# Side-chain changes in a minibinder against gluconokinase

The target was gluconokinase.

Target sequence: MTRAVYVMGVSGSGKSETGHALAQALHAPFLDADDLHAPEAIEAMARGIPLTDTDRGPWLVRVRSAVDALCQEGQLDTIIVACSALRQAYRDVLRDTRTADVLFVYLAVERSVLESRLAVRQGHFMKAELLSSQLATLELPADEPQILTVPVQRDTSLEEVVQDILTRLR

Starting binder sequence: SLFDEVDGEVDRLIRELEKNGDGNSKLYRFAKYFKEILKKLKREVSESGDDDDKEEAMFILIVIRKLAESLFEYFFNR

Predicted structure:
Amino acid sequence: MTRAVYVMGVSGSGKSETGHALAQALHAPFLDADDLHAPEAIEAMARGIPLTDTDRGPWLVRVRSAVDALCQEGQLDTIIVACSALRQAYRDVLRDTRTADVLFVYLAVERSVLESRLAVRQGHFMKAELLSSQLATLELPADEPQILTVPVQRDTSLEEVVQDILTRLR
Amino acid sequence: SLFDEVDGEVDRLIRELEKNGDGNSKLYRFAKYFKEILKKLKREVSESGDDDDKEEAMFILIVIRKLAESLFEYFFNR
């Protein structure tokens, strides 16, 4: 059965970079699900307008259905999907499948590291309110099934994150 | 059409894998599998008049495009 690995975390946690590197190490296809929102939703989010649960629900179902379609014949060993998946209800939608063994990898990045990354990577200071909103939305997955939490500190390299995940997938 | 574009992109991935002598790999098997999914999607859309089925097929096409791009970047970005 195919393993569907969702790399999750707040904006700035390195989901896409980690997902891409993990996919390369596993020789697996990679998908960034956050790129699959409708163009209108992408534009709204770029302007700081958050998605509602009404907007997000159908998108999550479509992501799950596409992953199901790809995994149905068992031809993939693994698929890596970067997806914020900040609330338990969102993870429950993605987890509700019979075609794949679902695993969430939560990138638990220290707040100070997130602040540094967002300020530098954006080319301008990211507002503290935006980071706070992301963190307030986040429901920590600590007691949920099929979760790997990966601590990420100031000196943790991308390679170390990927190796930690690889070790724990075995 | 988007279907024809994605189908051509997967064909290009397959040709590059074959050219590099990598017909053994998981990546080649995945690319061939994407072609099988595309065939099924094309058949299902042509047999269905339902707008919801067509919209779902468009979404899956975009997903396959992204997956093929990731395999292409992995294989040829070095």

All structures and binding outcomes reported here were computed, and none was measured.

## 1. E55L

The predicted binding call for E55L was a loss relative to the starting design, which remained the reference. E55, in binder helix 3, had formed a salt bridge with target R62. The uncharged leucine found no lasting partner, and binder I60 lost contact with target A66. The charge pair had probably helped to position this end of the helix.

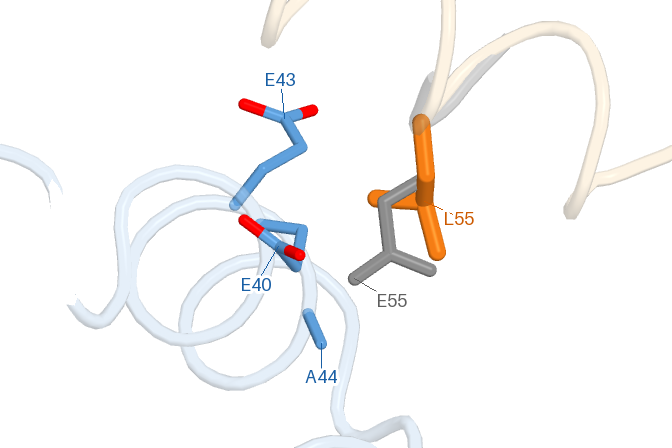
E55L, with the old binder overlaid on the new pose, showing the old side chain in gray, the new one in orange and target E40, E43 and A44 in blue. Here and below, any dashes link polar atoms that lie close in one sampled model; a bond that most other predictions lack is treated as absent in the text.

## 2. F59I

In a word, the prediction for F59I was worse, and the reference stood. The ring of F59, in binder helix 3, had spanned target L36, R62, V63 and A66, whereas isoleucine reached only R62. Binder F34 also lost target L70, and binder K66 lost target L31. A smaller, branched side chain apparently could not cover this broad, largely nonpolar patch.

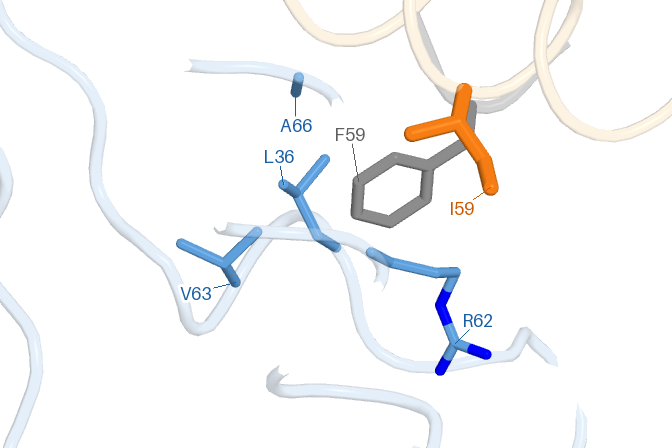
F59I with target L36, R62, V63 and A66.

## 3. R29A

The R29A variant was predicted to perform on a par with the reference and was not retained. R29, in binder helix 2, had only grazed target Q75, and alanine made no persistent contact. The long, charged side chain seemed to contribute little.

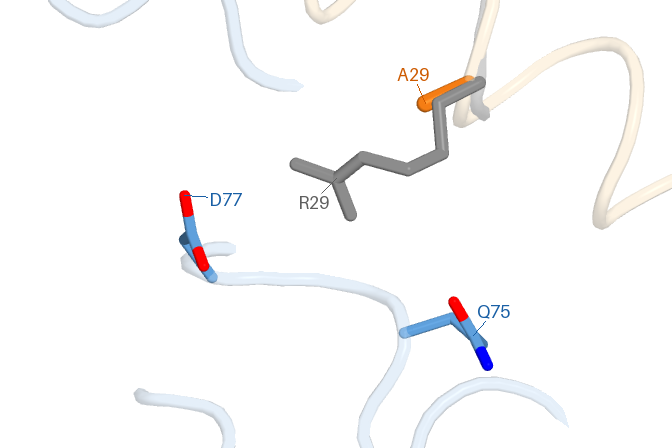
R29A with target Q75 and D77.

## 4. Y74K

Applied to the reference, Y74K was neutral for predicted binding and was set aside. Y74, near the end of binder helix 3, had rested against target Q24. Lysine kept that contact, reached target H27 and hydrogen-bonded to the Q24 backbone. The ring thus appeared replaceable, although the added contacts brought no evident benefit.

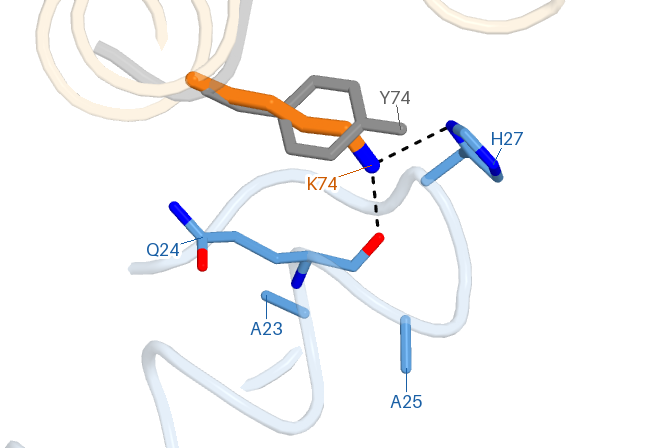
Y74K with target A23, Q24, A25 and H27.

## 5. K40T

Computed binding for K40T was essentially unaltered, so the reference was kept. K40, in binder helix 2, had formed a salt bridge with E73 in a target loop, and the shorter, uncharged threonine had no stable partner. Unlike the E55 pair, this one seemed dispensable, perhaps because water competed effectively for the charges.

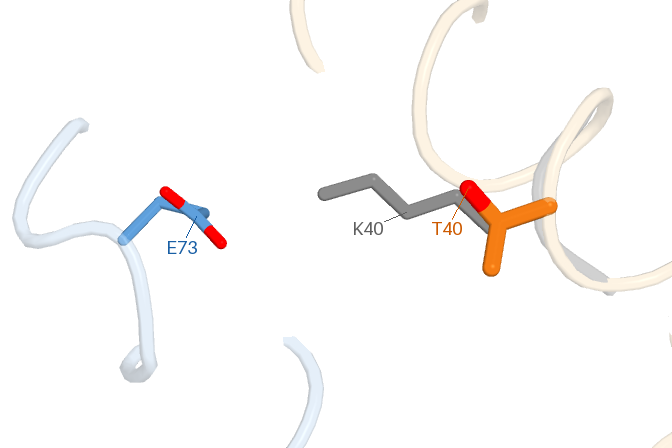
K40T with target E73.

## 6. Y33F

For Y33F, the predicted call was a loss, and the change was dropped. Y33, in binder helix 2, had hydrogen-bonded to the backbone of target L70 while lying against L70, E73, Q75 and L76. Phenylalanine, lacking the hydroxyl, kept only E73 and Q75. Binder K26 also lost its hydrogen bond to the target L26 backbone and its contact with H27. The hydroxyl probably held the ring in place where the target helix gives way to a loop.

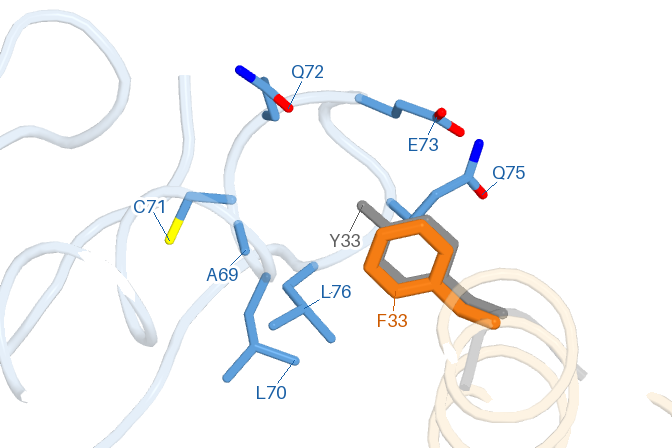
Y33F with target A69, L70, E73, Q75 and L76.

## 7. I37V

The modelled effect of I37V was best summed up as neutral, and the reference stood. Both isoleucine and valine at this position in binder helix 2 touched target L70. The shorter branched side chain evidently sufficed to maintain the hydrophobic contact.

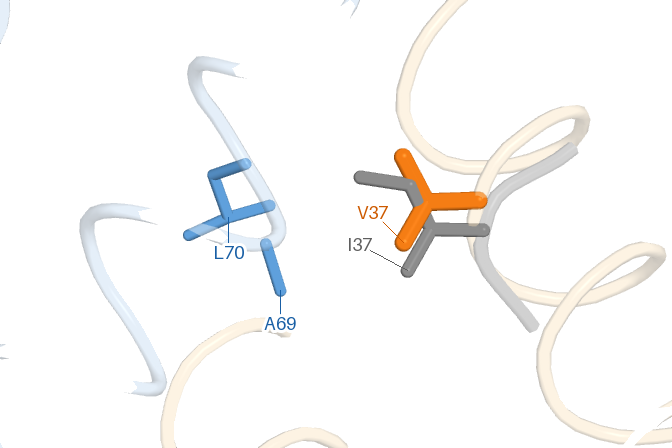
I37V with target A69 and L70.

## 8. I62M

Against the target, the I62M variant was predicted to match the reference and was not adopted. Methionine, like isoleucine, only brushed target L36 from binder helix 3, so its added reach made little difference. Binder F30 gained a contact with target Q75, with no apparent benefit.

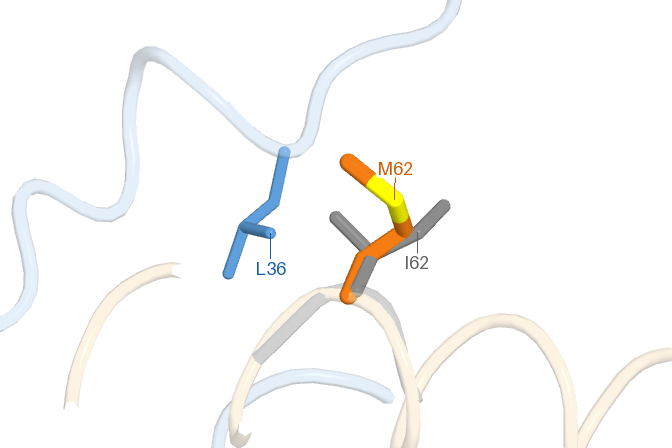
I62M with target L36.

## 9. K26N+Y33Q

Applied together, K26N+Y33Q disfavored predicted binding and were discarded. K26, in binder helix 2, had hydrogen-bonded to the target L26 backbone, touched H27 and formed a salt bridge with D77. Asparagine merely skimmed target Q75 and D77. Binder Q33 preserved the hydrogen bond to the target L70 backbone but none of the ring's packing.

Binder F30 gained target L70, while binder I60 and K66 lost target A66 and L31, respectively. Either the missing charge or the missing ring could have caused the decline.

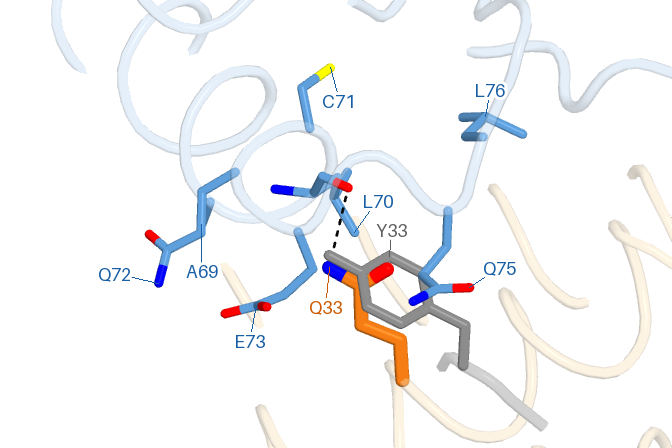
Y33Q with target L70, E73, Q75 and L76.

## 10. K26R+K40F

Weaker binding was computed for K26R+K40F, leaving the reference unchanged. Binder R26 kept the salt bridge with target D77 but not the contacts with L26 and H27, and binder F40 had no consistent partner. The hydrogen bond from binder Y33 moved from the backbone of target L70 to that of A69. Binder I37 lost target L70 as binder F30 gained it, and binder I60 lost target A66. This pattern suggested a shift of helix 2 that could not be assigned to either change alone.

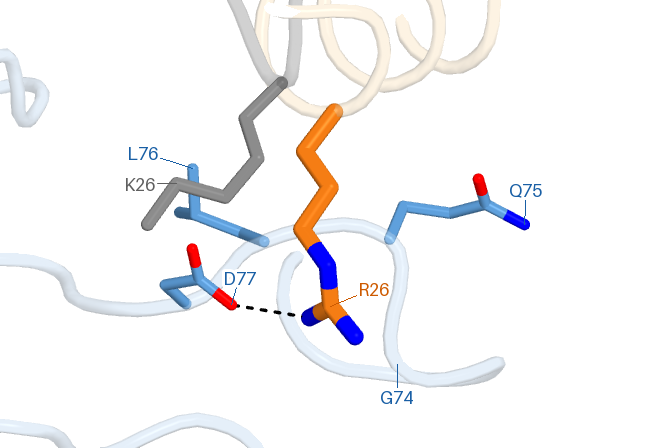
K26R, with the old binder overlaid on the new pose, beside target G74, Q75, L76 and D77.

## 11. R29L

The predicted binding call for R29L was no change, and arginine was kept. Leucine gave up the marginal contact with target Q75 and established no other. Together with R29A, this indicated that binder position 29 lay outside the working interface.

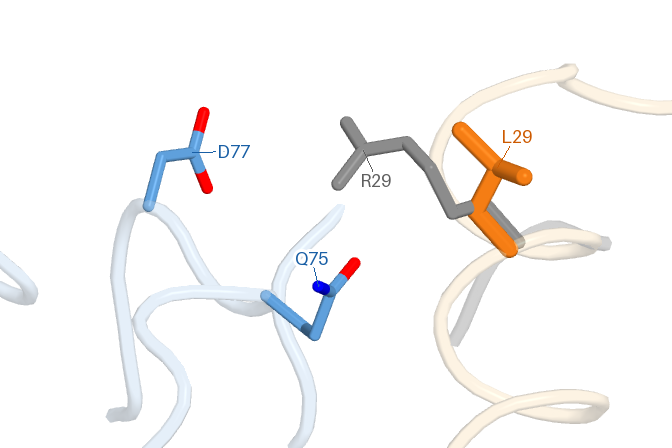
R29L with target Q75 and D77.

## 12. L67M

In a word, the prediction for L67M was better, and this variant became the reference. L67, in binder helix 3, had sat against a hydrophobic cluster formed by target P29, F30, L31, L70 and I79. Methionine kept all of these except F30, and binder F34 gained target P29. The flexible, unbranched side chain may have fitted the cluster more comfortably and let the neighboring ring settle closer.

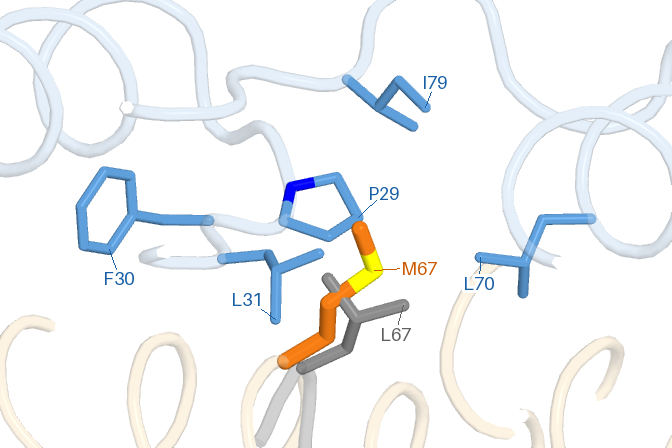
L67M with target P29, F30, L31, L70 and I79.

## 13. F34H+K40F

The F34H+K40F variant was predicted to perform far worse than the reference and was rejected. Binder F34 had lain against target P29 and L70, and binder K40 had paired with target E73. The variant could not be placed reliably on the target, so its contacts could not be interpreted. A polar histidine at a hydrophobic site was a plausible cause, but K40F had also appeared in an earlier loss, and neither change was tested alone.

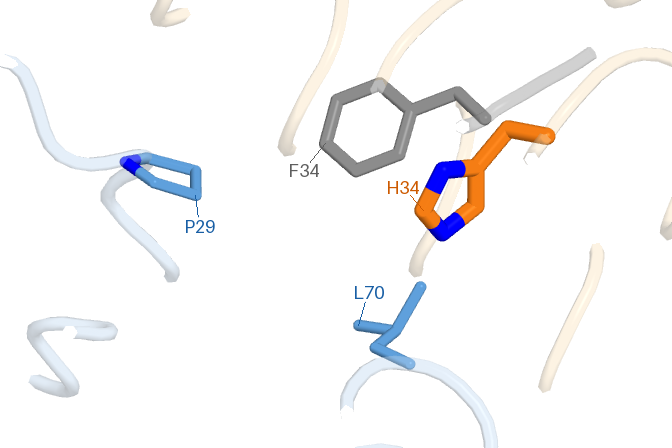
F34H with target P29 and L70.

## 14. Y74Q

Applied to the reference, Y74Q favored predicted binding and was carried forward alongside L67M. In that reference, binder Y74 had lain along a target helix at H20, A23 and Q24. Glutamine kept Q24 and hydrogen-bonded to the backbone of target A28 in the following loop. Lysine had bonded to the Q24 backbone without benefit, albeit before L67M, so the placement of the bond may have mattered more than polarity alone.

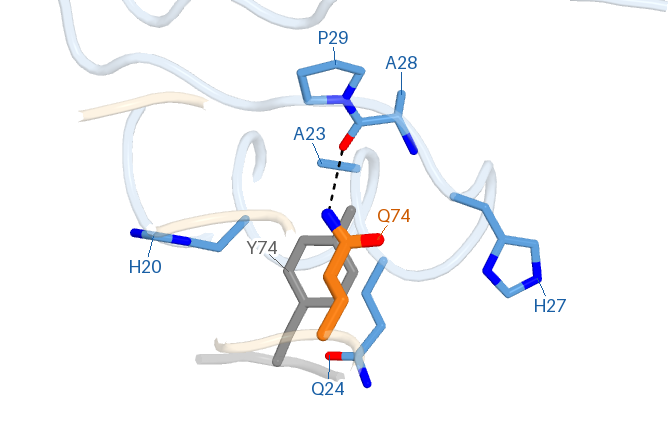
Y74Q with target H20, A23, Q24 and A28.

## 15. F30Y+F59Y

Tighter binding was computed for F30Y+F59Y, and both changes entered the reference. In binder helix 2, Y30 preserved the ring's contacts with target P29 and L76 and added hydrogen bonds to the backbone and side chain of D77. In helix 3, Y59 kept target L36 and R62 but lost V63 and A66.

Nearby, binder V63 gained target L36 and L70, binder K66 gained target D35, and binder I60 and V63 both lost target A66. The bonds to D77 offered an attractive explanation, but neither tyrosine was tested separately.

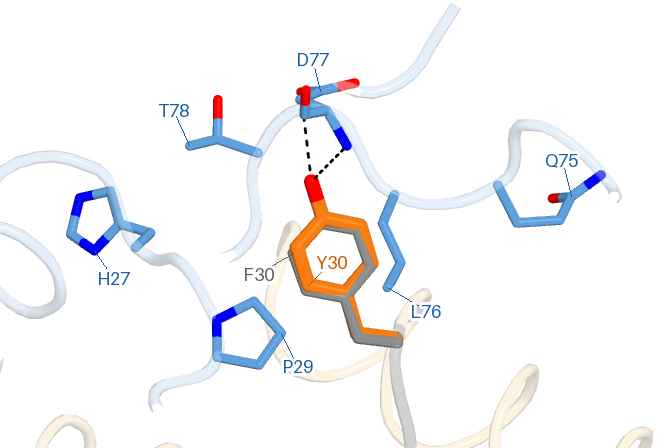
F30Y with target P29, L76 and D77.

## 16. L27Y

For L27Y, the predicted call was no change, and the reference stood. Tyrosine, like leucine, leaned on target H27 from binder helix 2. Binder K66 gained a salt bridge with target D35, and binder Q74 gained a backbone hydrogen bond with target Q24. However, binder F34 lost target P29 and binder M67 lost target L31, so the polar gains and hydrophobic losses may have cancelled.

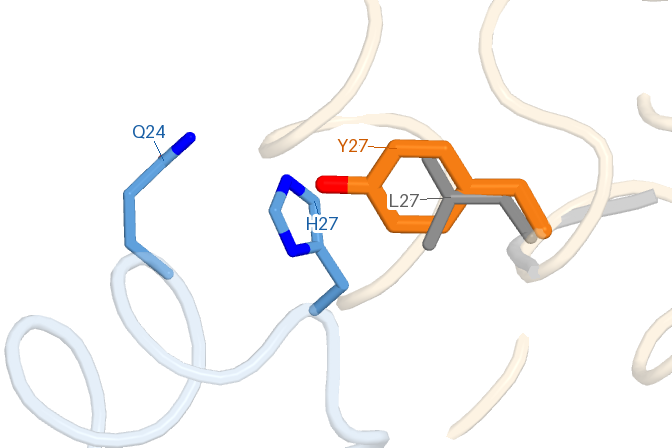
L27Y with target Q24 and H27.

## 17. F34M+I62T

The modelled effect of F34M+I62T was, in a word, worse, and neither change was kept. Binder M34 only grazed target P29 and no longer reached L70. Binder I62 had by then settled against target L36, whereas threonine made just a glancing contact with D35. Binder M67 also lost target L31. Both changes reduced hydrophobic coverage, and either could have contributed.

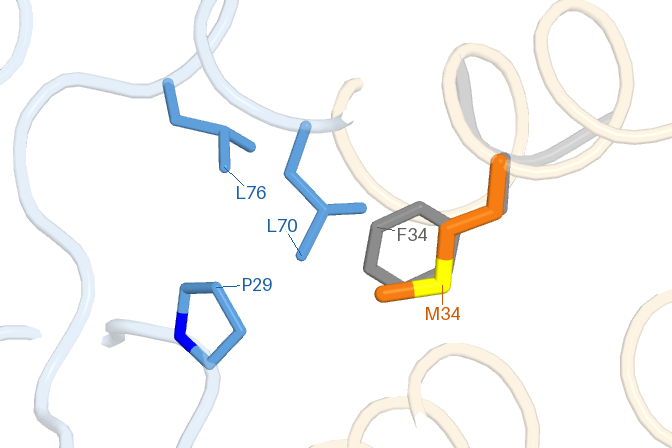
F34M with target P29, L70 and L76.

## 18. Y33L

The Y33L variant was predicted to perform worse than the reference and was not adopted. Leucine touched target Q75 and L76 but lost E73 and L70, including the backbone hydrogen bond. In helix 3, binder S70 lost its hydrogen bond to the target F30 backbone, binder L71 lost target P29, and binder I60 moved from target A69 to A66. As with Y33F, removing the tyrosine seemed to disturb contacts well beyond its own site.

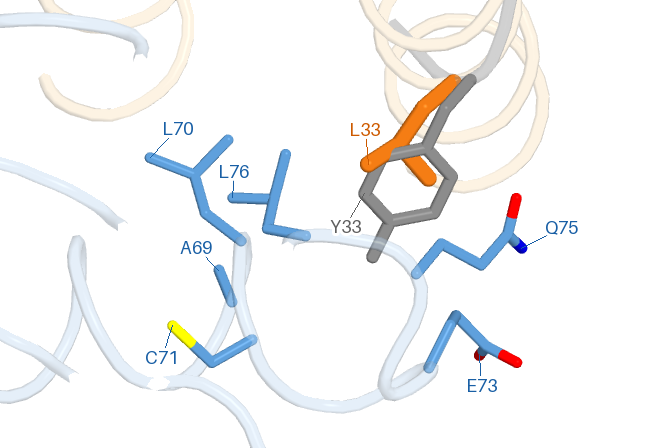
Y33L with target L70, E73, Q75 and L76.

## Final design and interface requirements

The best design carried F30Y+F59Y+L67M+Y74Q. Its predicted binding was far better than that of the starting design, and its interface was modelled with confidence.

Final binder sequence: SLFDEVDGEVDRLIRELEKNGDGNSKLYRYAKYFKEILKKLKREVSESGDDDDKEEAMYILIVIRKMAESLFEQFFNR

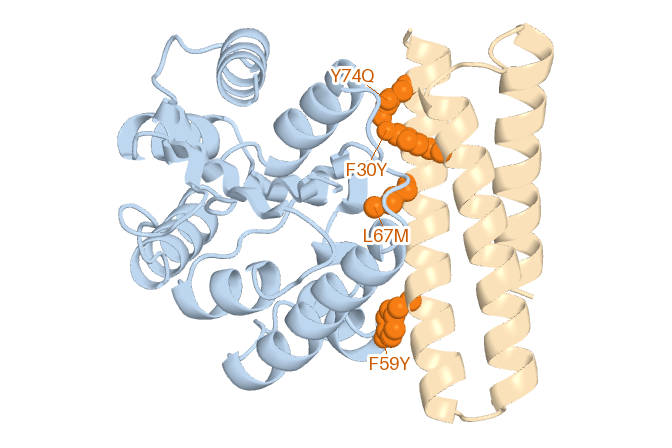
The final complex, with the target in pale blue, the binder in pale orange and the side chains that differ from the start as orange spheres.

The predictions favored a hydrophobic center over target P29, L31, L70 and I79, covered by binder F34, I37, V63, M67 and L71. Methionine was preferred to leucine at binder position 67, and valine sufficed at 37. Both variants that replaced binder F34 fared worse, although each carried another change. Binder position 59 favored an aromatic ring against target L36 and R62.

Around this center, the predictions favored well-placed hydrogen bonds to the target backbone. Binder Y33 had the clearest support, apparently supplying both a ring for packing and a hydroxyl for target L70. Glutamine at binder position 74 reached target A28, and tyrosine at 30 engaged target D77, though its benefit was seen only together with F59Y. Binder K26 and S70 also bonded to the backbone, at target L26 and F30, but K26 was changed only in pairs and S70 never. Binder positions 27, 29 and 62 tolerated the single changes tried, as did position 40 with threonine.

The predictions argued against replacing binder Y33 or shrinking the ring at 59 to isoleucine. They also disfavored leucine in place of binder E55, although its salt bridge was not among the final contacts. Paired changes gave more tentative grounds for keeping binder K26 and F34 and for avoiding phenylalanine at position 40.